# Substitutions in a minibinder against an SRPBCC family protein

The target is an SRPBCC family protein from unclassified Actinomycetes.

Target sequence: MAHIEVSIQLNATPEHVWSIVEPVENHVDWMADAVAIRFVKDQRRGVGTEFFCDTKVGPIKLVDKMEITEWIPQQVMGVRHVGVVTGTGKFTLTPHLGGTTFTWAEELNFPWWLGGKLGELVGAKLVMGMIWKRNLRELKKIVEANA

Starting minibinder: SENEAMFKLVFEMLDAMIKKYAKNKELKKVLKKLKKAVKEFKKTGDLTKVKEVFKELLKLFKKQGLDKKPDVMPLTITMTTFVDYFSDEIKENQ

All structures and outcomes described here are model predictions rather than experimental results.

## L9Q

L9Q, in the binder's first helix, reduces predicted binding. The original leucine rests against G123 and L126 on a target helix, whereas the glutamine variant has no reliably modelled placement. A polar amide is probably a poor match for this nonpolar patch. The starting design is retained.

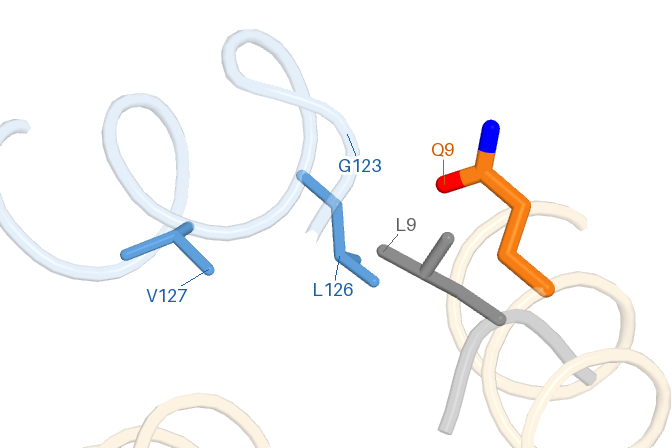
L9Q is shown beside target G123, L126 and V127, with the old side chain gray, the new one orange and target residues blue. These views use one predicted model apiece and draw its polar contacts as dashes; the description keeps to bonds found in a majority of the models.

## L9I

The L9I variant is predicted to bind more weakly than the starting design. Isoleucine is as hydrophobic as leucine, yet the model cannot place this binder with confidence. Branching next to the backbone may spoil the fit against target G123 and L126, which suggests that shape matters too. Leucine stays.

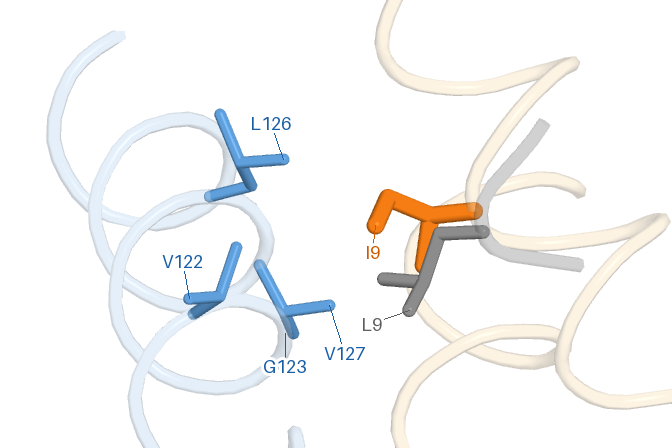
L9I is shown with target V122, G123, L126 and V127.

## P74A

With P74A, in the binder's fourth helix, predicted binding is improved. Proline only grazes target W113, L114 and G115, while alanine sits against W113. The binder also shifts, and its D84 gains a salt bridge to target R134. Removing the proline ring may let the helix settle closer to the tryptophan. This variant becomes the best design so far, and the next substitutions build on it.

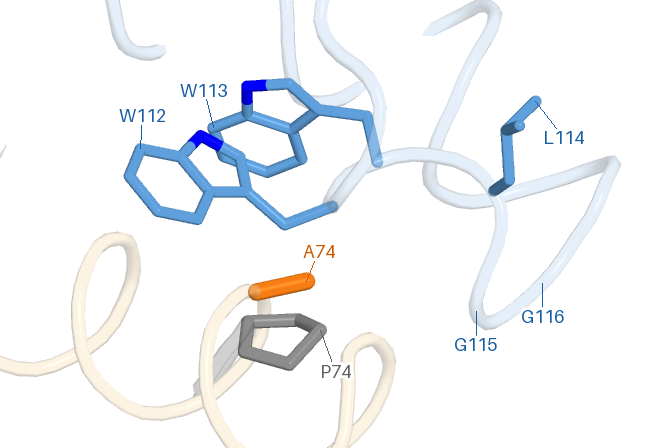
P74A is shown with target W112, W113, L114, G115 and G116.

## K49E

K49E leaves predicted binding essentially unchanged. Neither side chain at this position in the binder's third helix keeps a contact with the target, which probably explains why reversing the charge matters so little. The substitution is not kept.

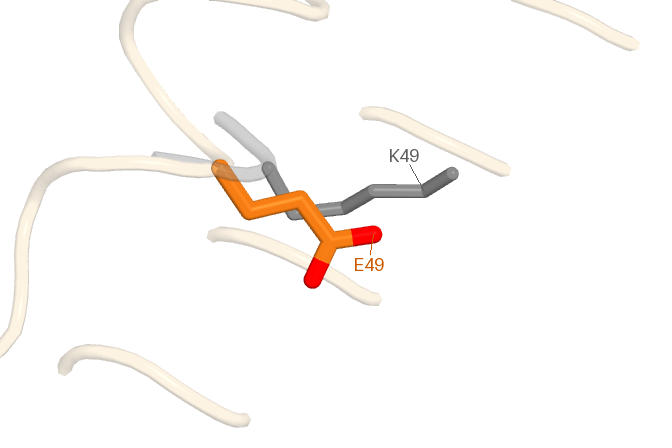
K49E is shown, with no target residue near enough to draw.

## K69R

The calculation has no clear preference for K69R over the best design so far. The substitution preserves a positive charge in a binder loop, where neither lysine nor arginine steadily engages the target. Lysine is retained.

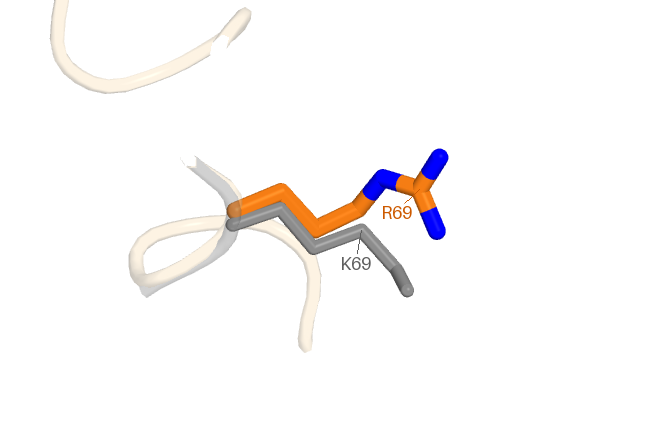
K69R appears without target residues, as none lies close by.

## T81R

T81R is strongly disfavored by the calculation. Threonine, in the binder's fourth helix, nestles against target V127 and I131; with arginine, no dependable arrangement of the complex emerges. A long, charged side chain is probably hard to accommodate among these hydrophobic residues, and the variant is set aside.

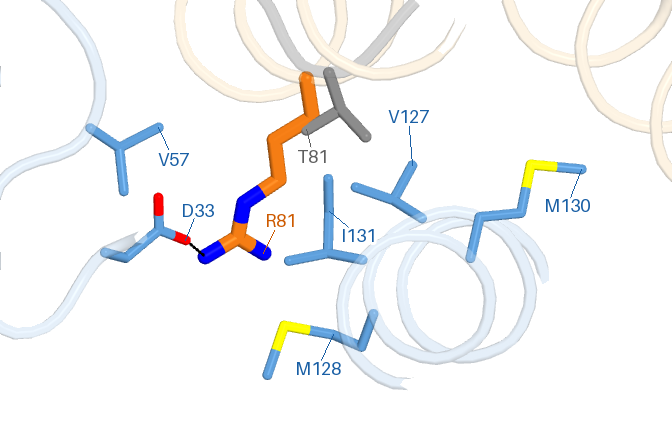
T81R is shown with target D33, V57, V127, M128, M130 and I131.

## L58R

Predicted binding is reduced by L58R, in the binder's third helix. Leucine lies against the ring of target P59, which arginine only brushes. The binder also moves, and its D84 loses the salt bridge to target R134. The nonpolar contact with proline may help hold the binder in position, and leucine is kept.

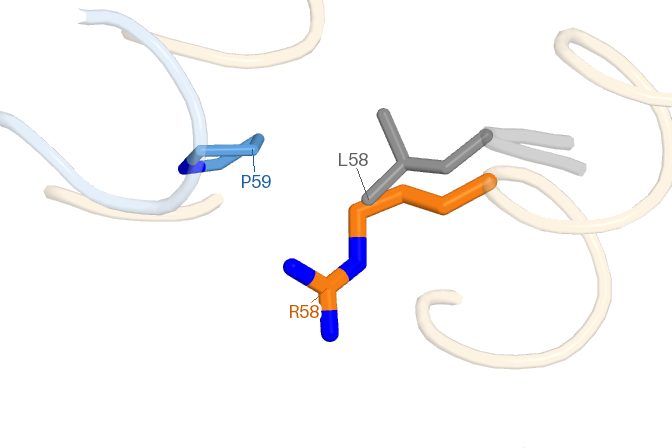
L58R is shown next to target P59.

## K20H

The K20H variant is predicted to bind about as tightly as the best design so far. Neither lysine nor histidine makes a lasting target contact from this part of the binder's first helix. It is not carried forward.

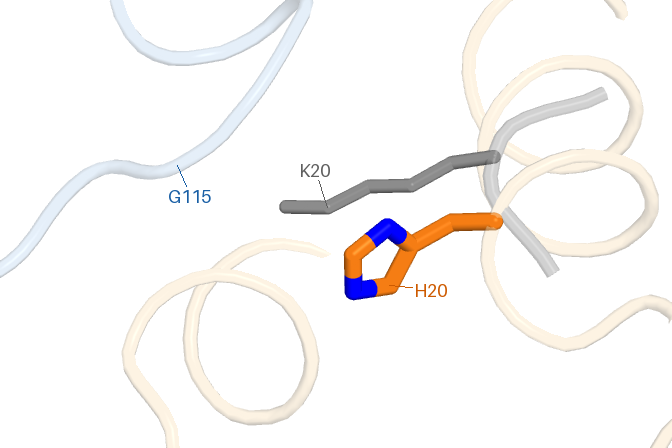
K20H is shown with target G115.

## M6F

M6F, also in the binder's first helix, is computed to be roughly neutral. Phenylalanine meets the same target residues as methionine, L126 and M130, although binder L58 loses its contact with target P59. The patch appears to accept either a flexible or an aromatic hydrophobic group. Methionine remains.

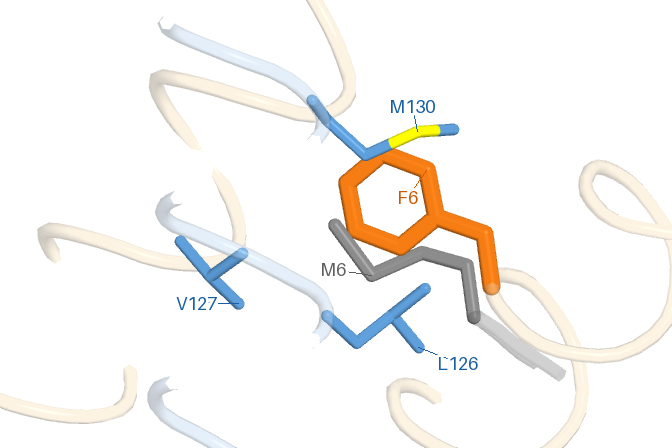
M6F is shown with target L126, V127 and M130.

## T78A

T78A is computed to be highly unfavorable. Threonine, in the binder's fourth helix, contacts target V127, and the alanine variant cannot be positioned reliably. Alanine generally suits helices, so the likelier problem is the loss of threonine's methyl and hydroxyl groups, which may leave a gap at the interface. Threonine stays.

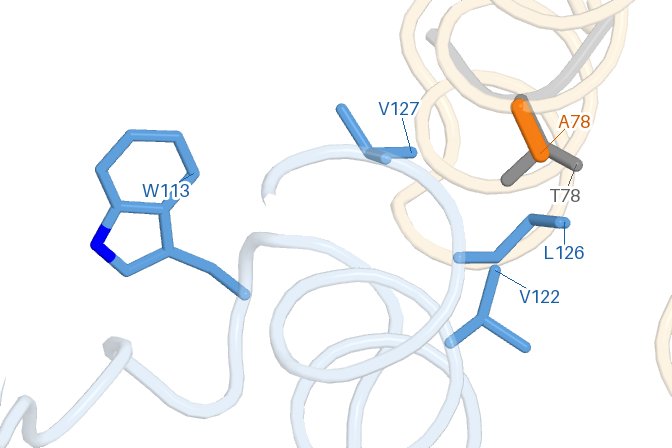
T78A is shown with target W113, V122, L126 and V127.

## D71E

Predicted binding is about the same with D71E. Glutamate lengthens this acidic side chain in the binder's fourth helix but, like aspartate, finds no consistent partner on the target. The substitution is dropped.

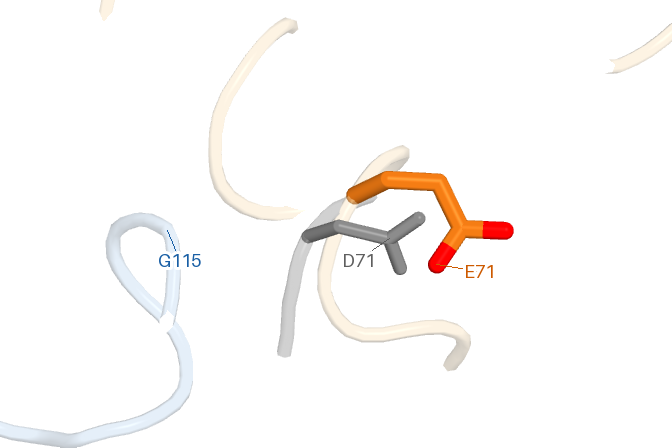
D71E is shown with target G115.

## T81L

The T81L variant is predicted to bind more weakly than the best design so far. Leucine keeps threonine's contacts with target V127 and I131 and also reaches V57. However, binder M6 loses contact with target L126, and binder D84 comes close to the similarly charged target D33.

Together with T81R, this suggests that the site has limited room: even a hydrophobic side chain can add a contact while disturbing the fit elsewhere. Threonine is again retained.

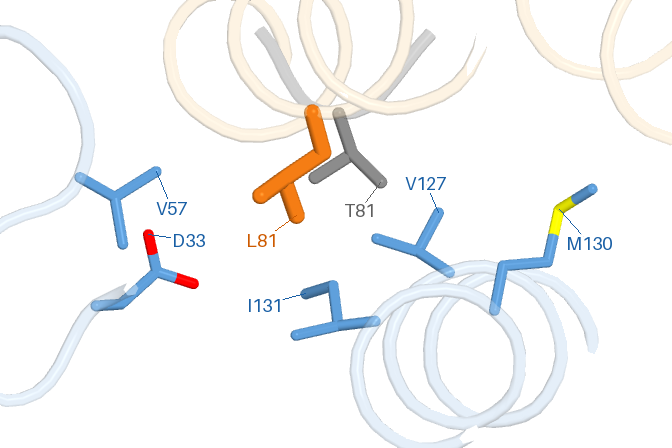
T81L is shown with target D33, V57, V127, M130 and I131.

## Y85H

Y85H, in the binder's fourth helix, greatly improves predicted binding. Both tyrosine and histidine lie against target M130, so the contacts do not explain the gain. The smaller ring may simply fit more easily beside the methionine. This variant, carrying P74A + Y85H, becomes the best design so far and the basis for further comparison.

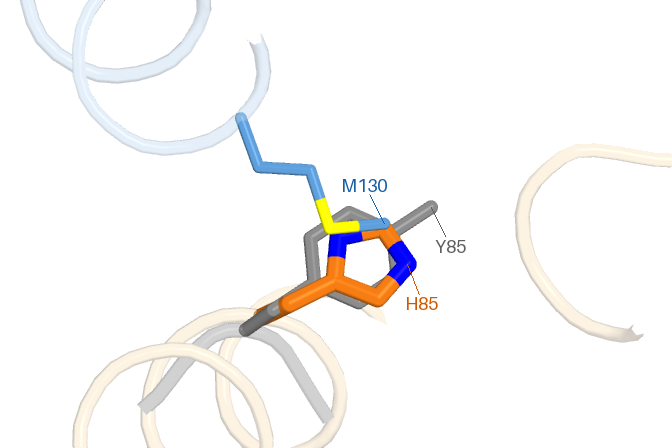
Y85H is shown next to target M130.

## K36N

K36N, in the binder's second helix, makes little difference to predicted binding. Neither residue holds a contact with the target. The salt bridge from binder D84 to target R134 disappears without an evident penalty, suggesting that it is dispensable. The variant is not adopted.

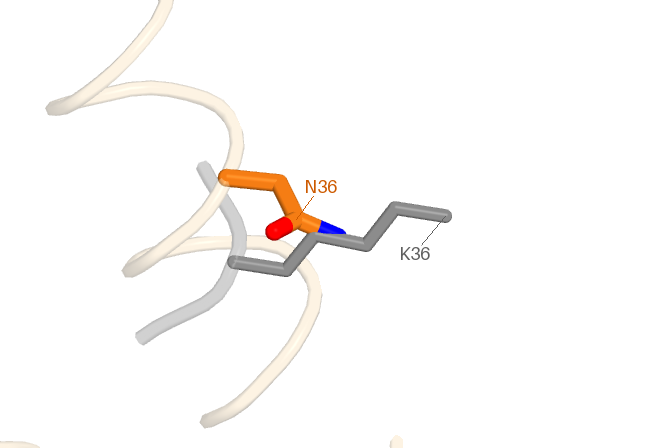
K36N is shown, with no target residue in drawing range.

## L9F

The calculation neither favors nor disfavors L9F. Leucine touches target G123 and L126, while phenylalanine touches G123 and V127; binder D84 also loses its salt bridge to target R134.

Glycine has no side chain, so the target's G123 may leave space for a broad ring. Phenylalanine shares leucine's nonpolar character and unbranched first side-chain carbon, which could explain why it is tolerated where glutamine and isoleucine are not. Leucine remains in place.

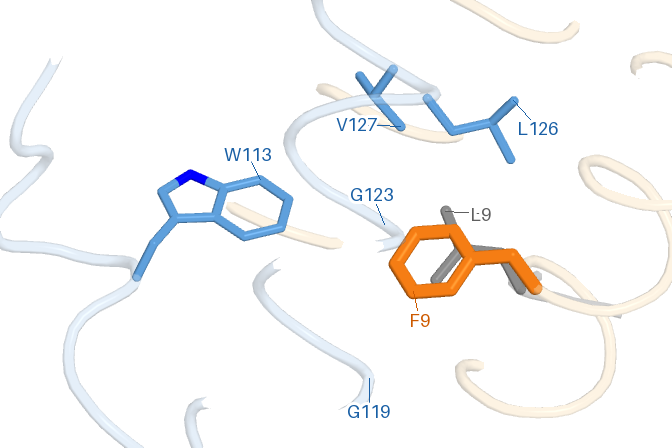
L9F is shown with target W113, G119, G123, L126 and V127.

## M73Y

M73Y, in the binder's fourth helix, is disfavored by the calculation. Methionine reaches both I60 and W113 of the target, but tyrosine keeps only I60. Elsewhere, binder A74 gains a contact with target L118, binder E2 loses one with target M130, and the bridge from binder D84 to target R134 breaks. A rigid ring may be less able than methionine to fit between the isoleucine and tryptophan. Methionine is kept.

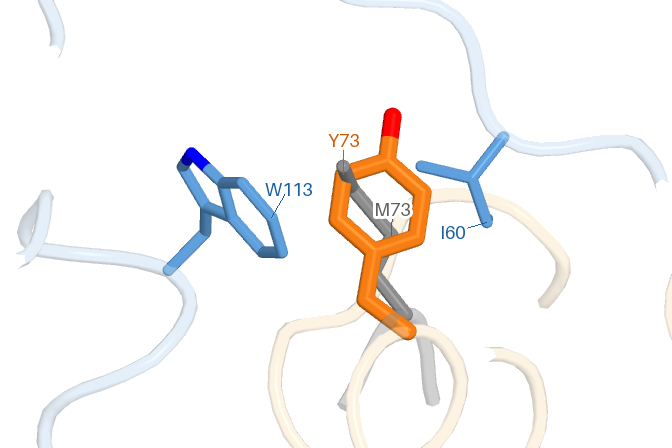
M73Y is shown with target I60 and W113.

## E52K

With E52K, predicted binding is effectively unchanged. This position in the binder's third helix has no persistent target contact with either charge. The salt bridge between binder D84 and target R134 is again lost at little apparent cost. The substitution is not taken up.

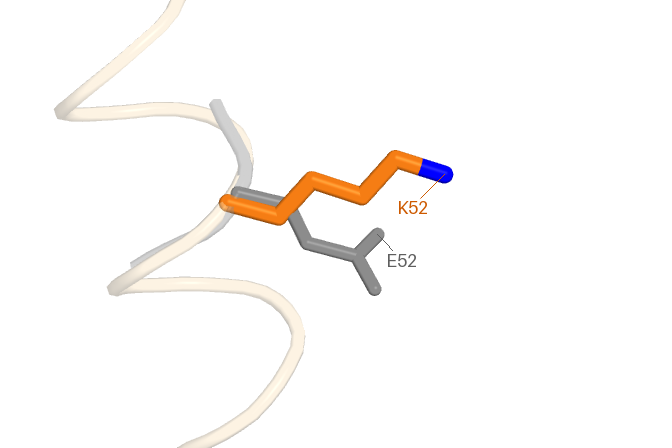
E52K appears alone, since no target residue is nearby.

## The final design

The best design overall carries P74A + Y85H. It is predicted to bind much more tightly than the starting design, and its interface is modelled with confidence.

Final minibinder: SENEAMFKLVFEMLDAMIKKYAKNKELKKVLKKLKKAVKEFKKTGDLTKVKEVFKELLKLFKKQGLDKKPDVMALTITMTTFVDHFSDEIKENQ

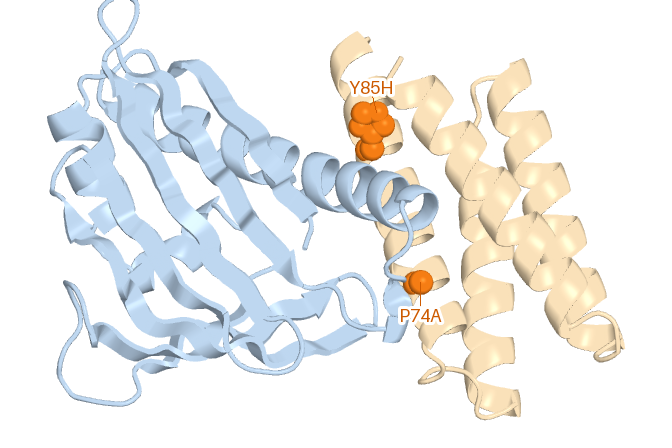
The final complex shows the target in pale blue and the binder in pale orange, with the P74A + Y85H side chains as orange spheres.

## What the predictions favor against this target

The predictions favor a closely fitted, largely nonpolar interface, carried mainly by the binder's first and fourth helices. In the first, A5, M6 and L9 cover the target's G123, L126 and M130. Methionine or phenylalanine serves at binder position 6, and leucine or phenylalanine at position 9, where glutamine and isoleucine are best avoided.

In the fourth helix, the calculations prefer compact side chains against the target's helices: alanine over proline at 74 beside W113, threonine at 78 and 81 against V127, and histidine over tyrosine at 85 against M130. Smaller is not always better, since alanine at 78 is strongly disfavored. Larger replacements at 81 are disfavored whether charged or hydrophobic.

Binder M73 spans target I60 and W113 and is preferred to tyrosine, while binder L58 is preferred to arginine against target P59. Binder P70, T76, I77 and T80 extend the interface over the target's tryptophans and V57 to I60, but no variant tests them.

Binder E2, D84 and D88 form modelled salt bridges with target K133, R134 and R137, although the D84 bridge can vanish with little predicted effect. Substitutions at binder positions 20, 36, 49, 52, 69 and 71, which lack steady target contacts, offer no computed advantage. The predicted gains come from refining the fit of residues already at the interface.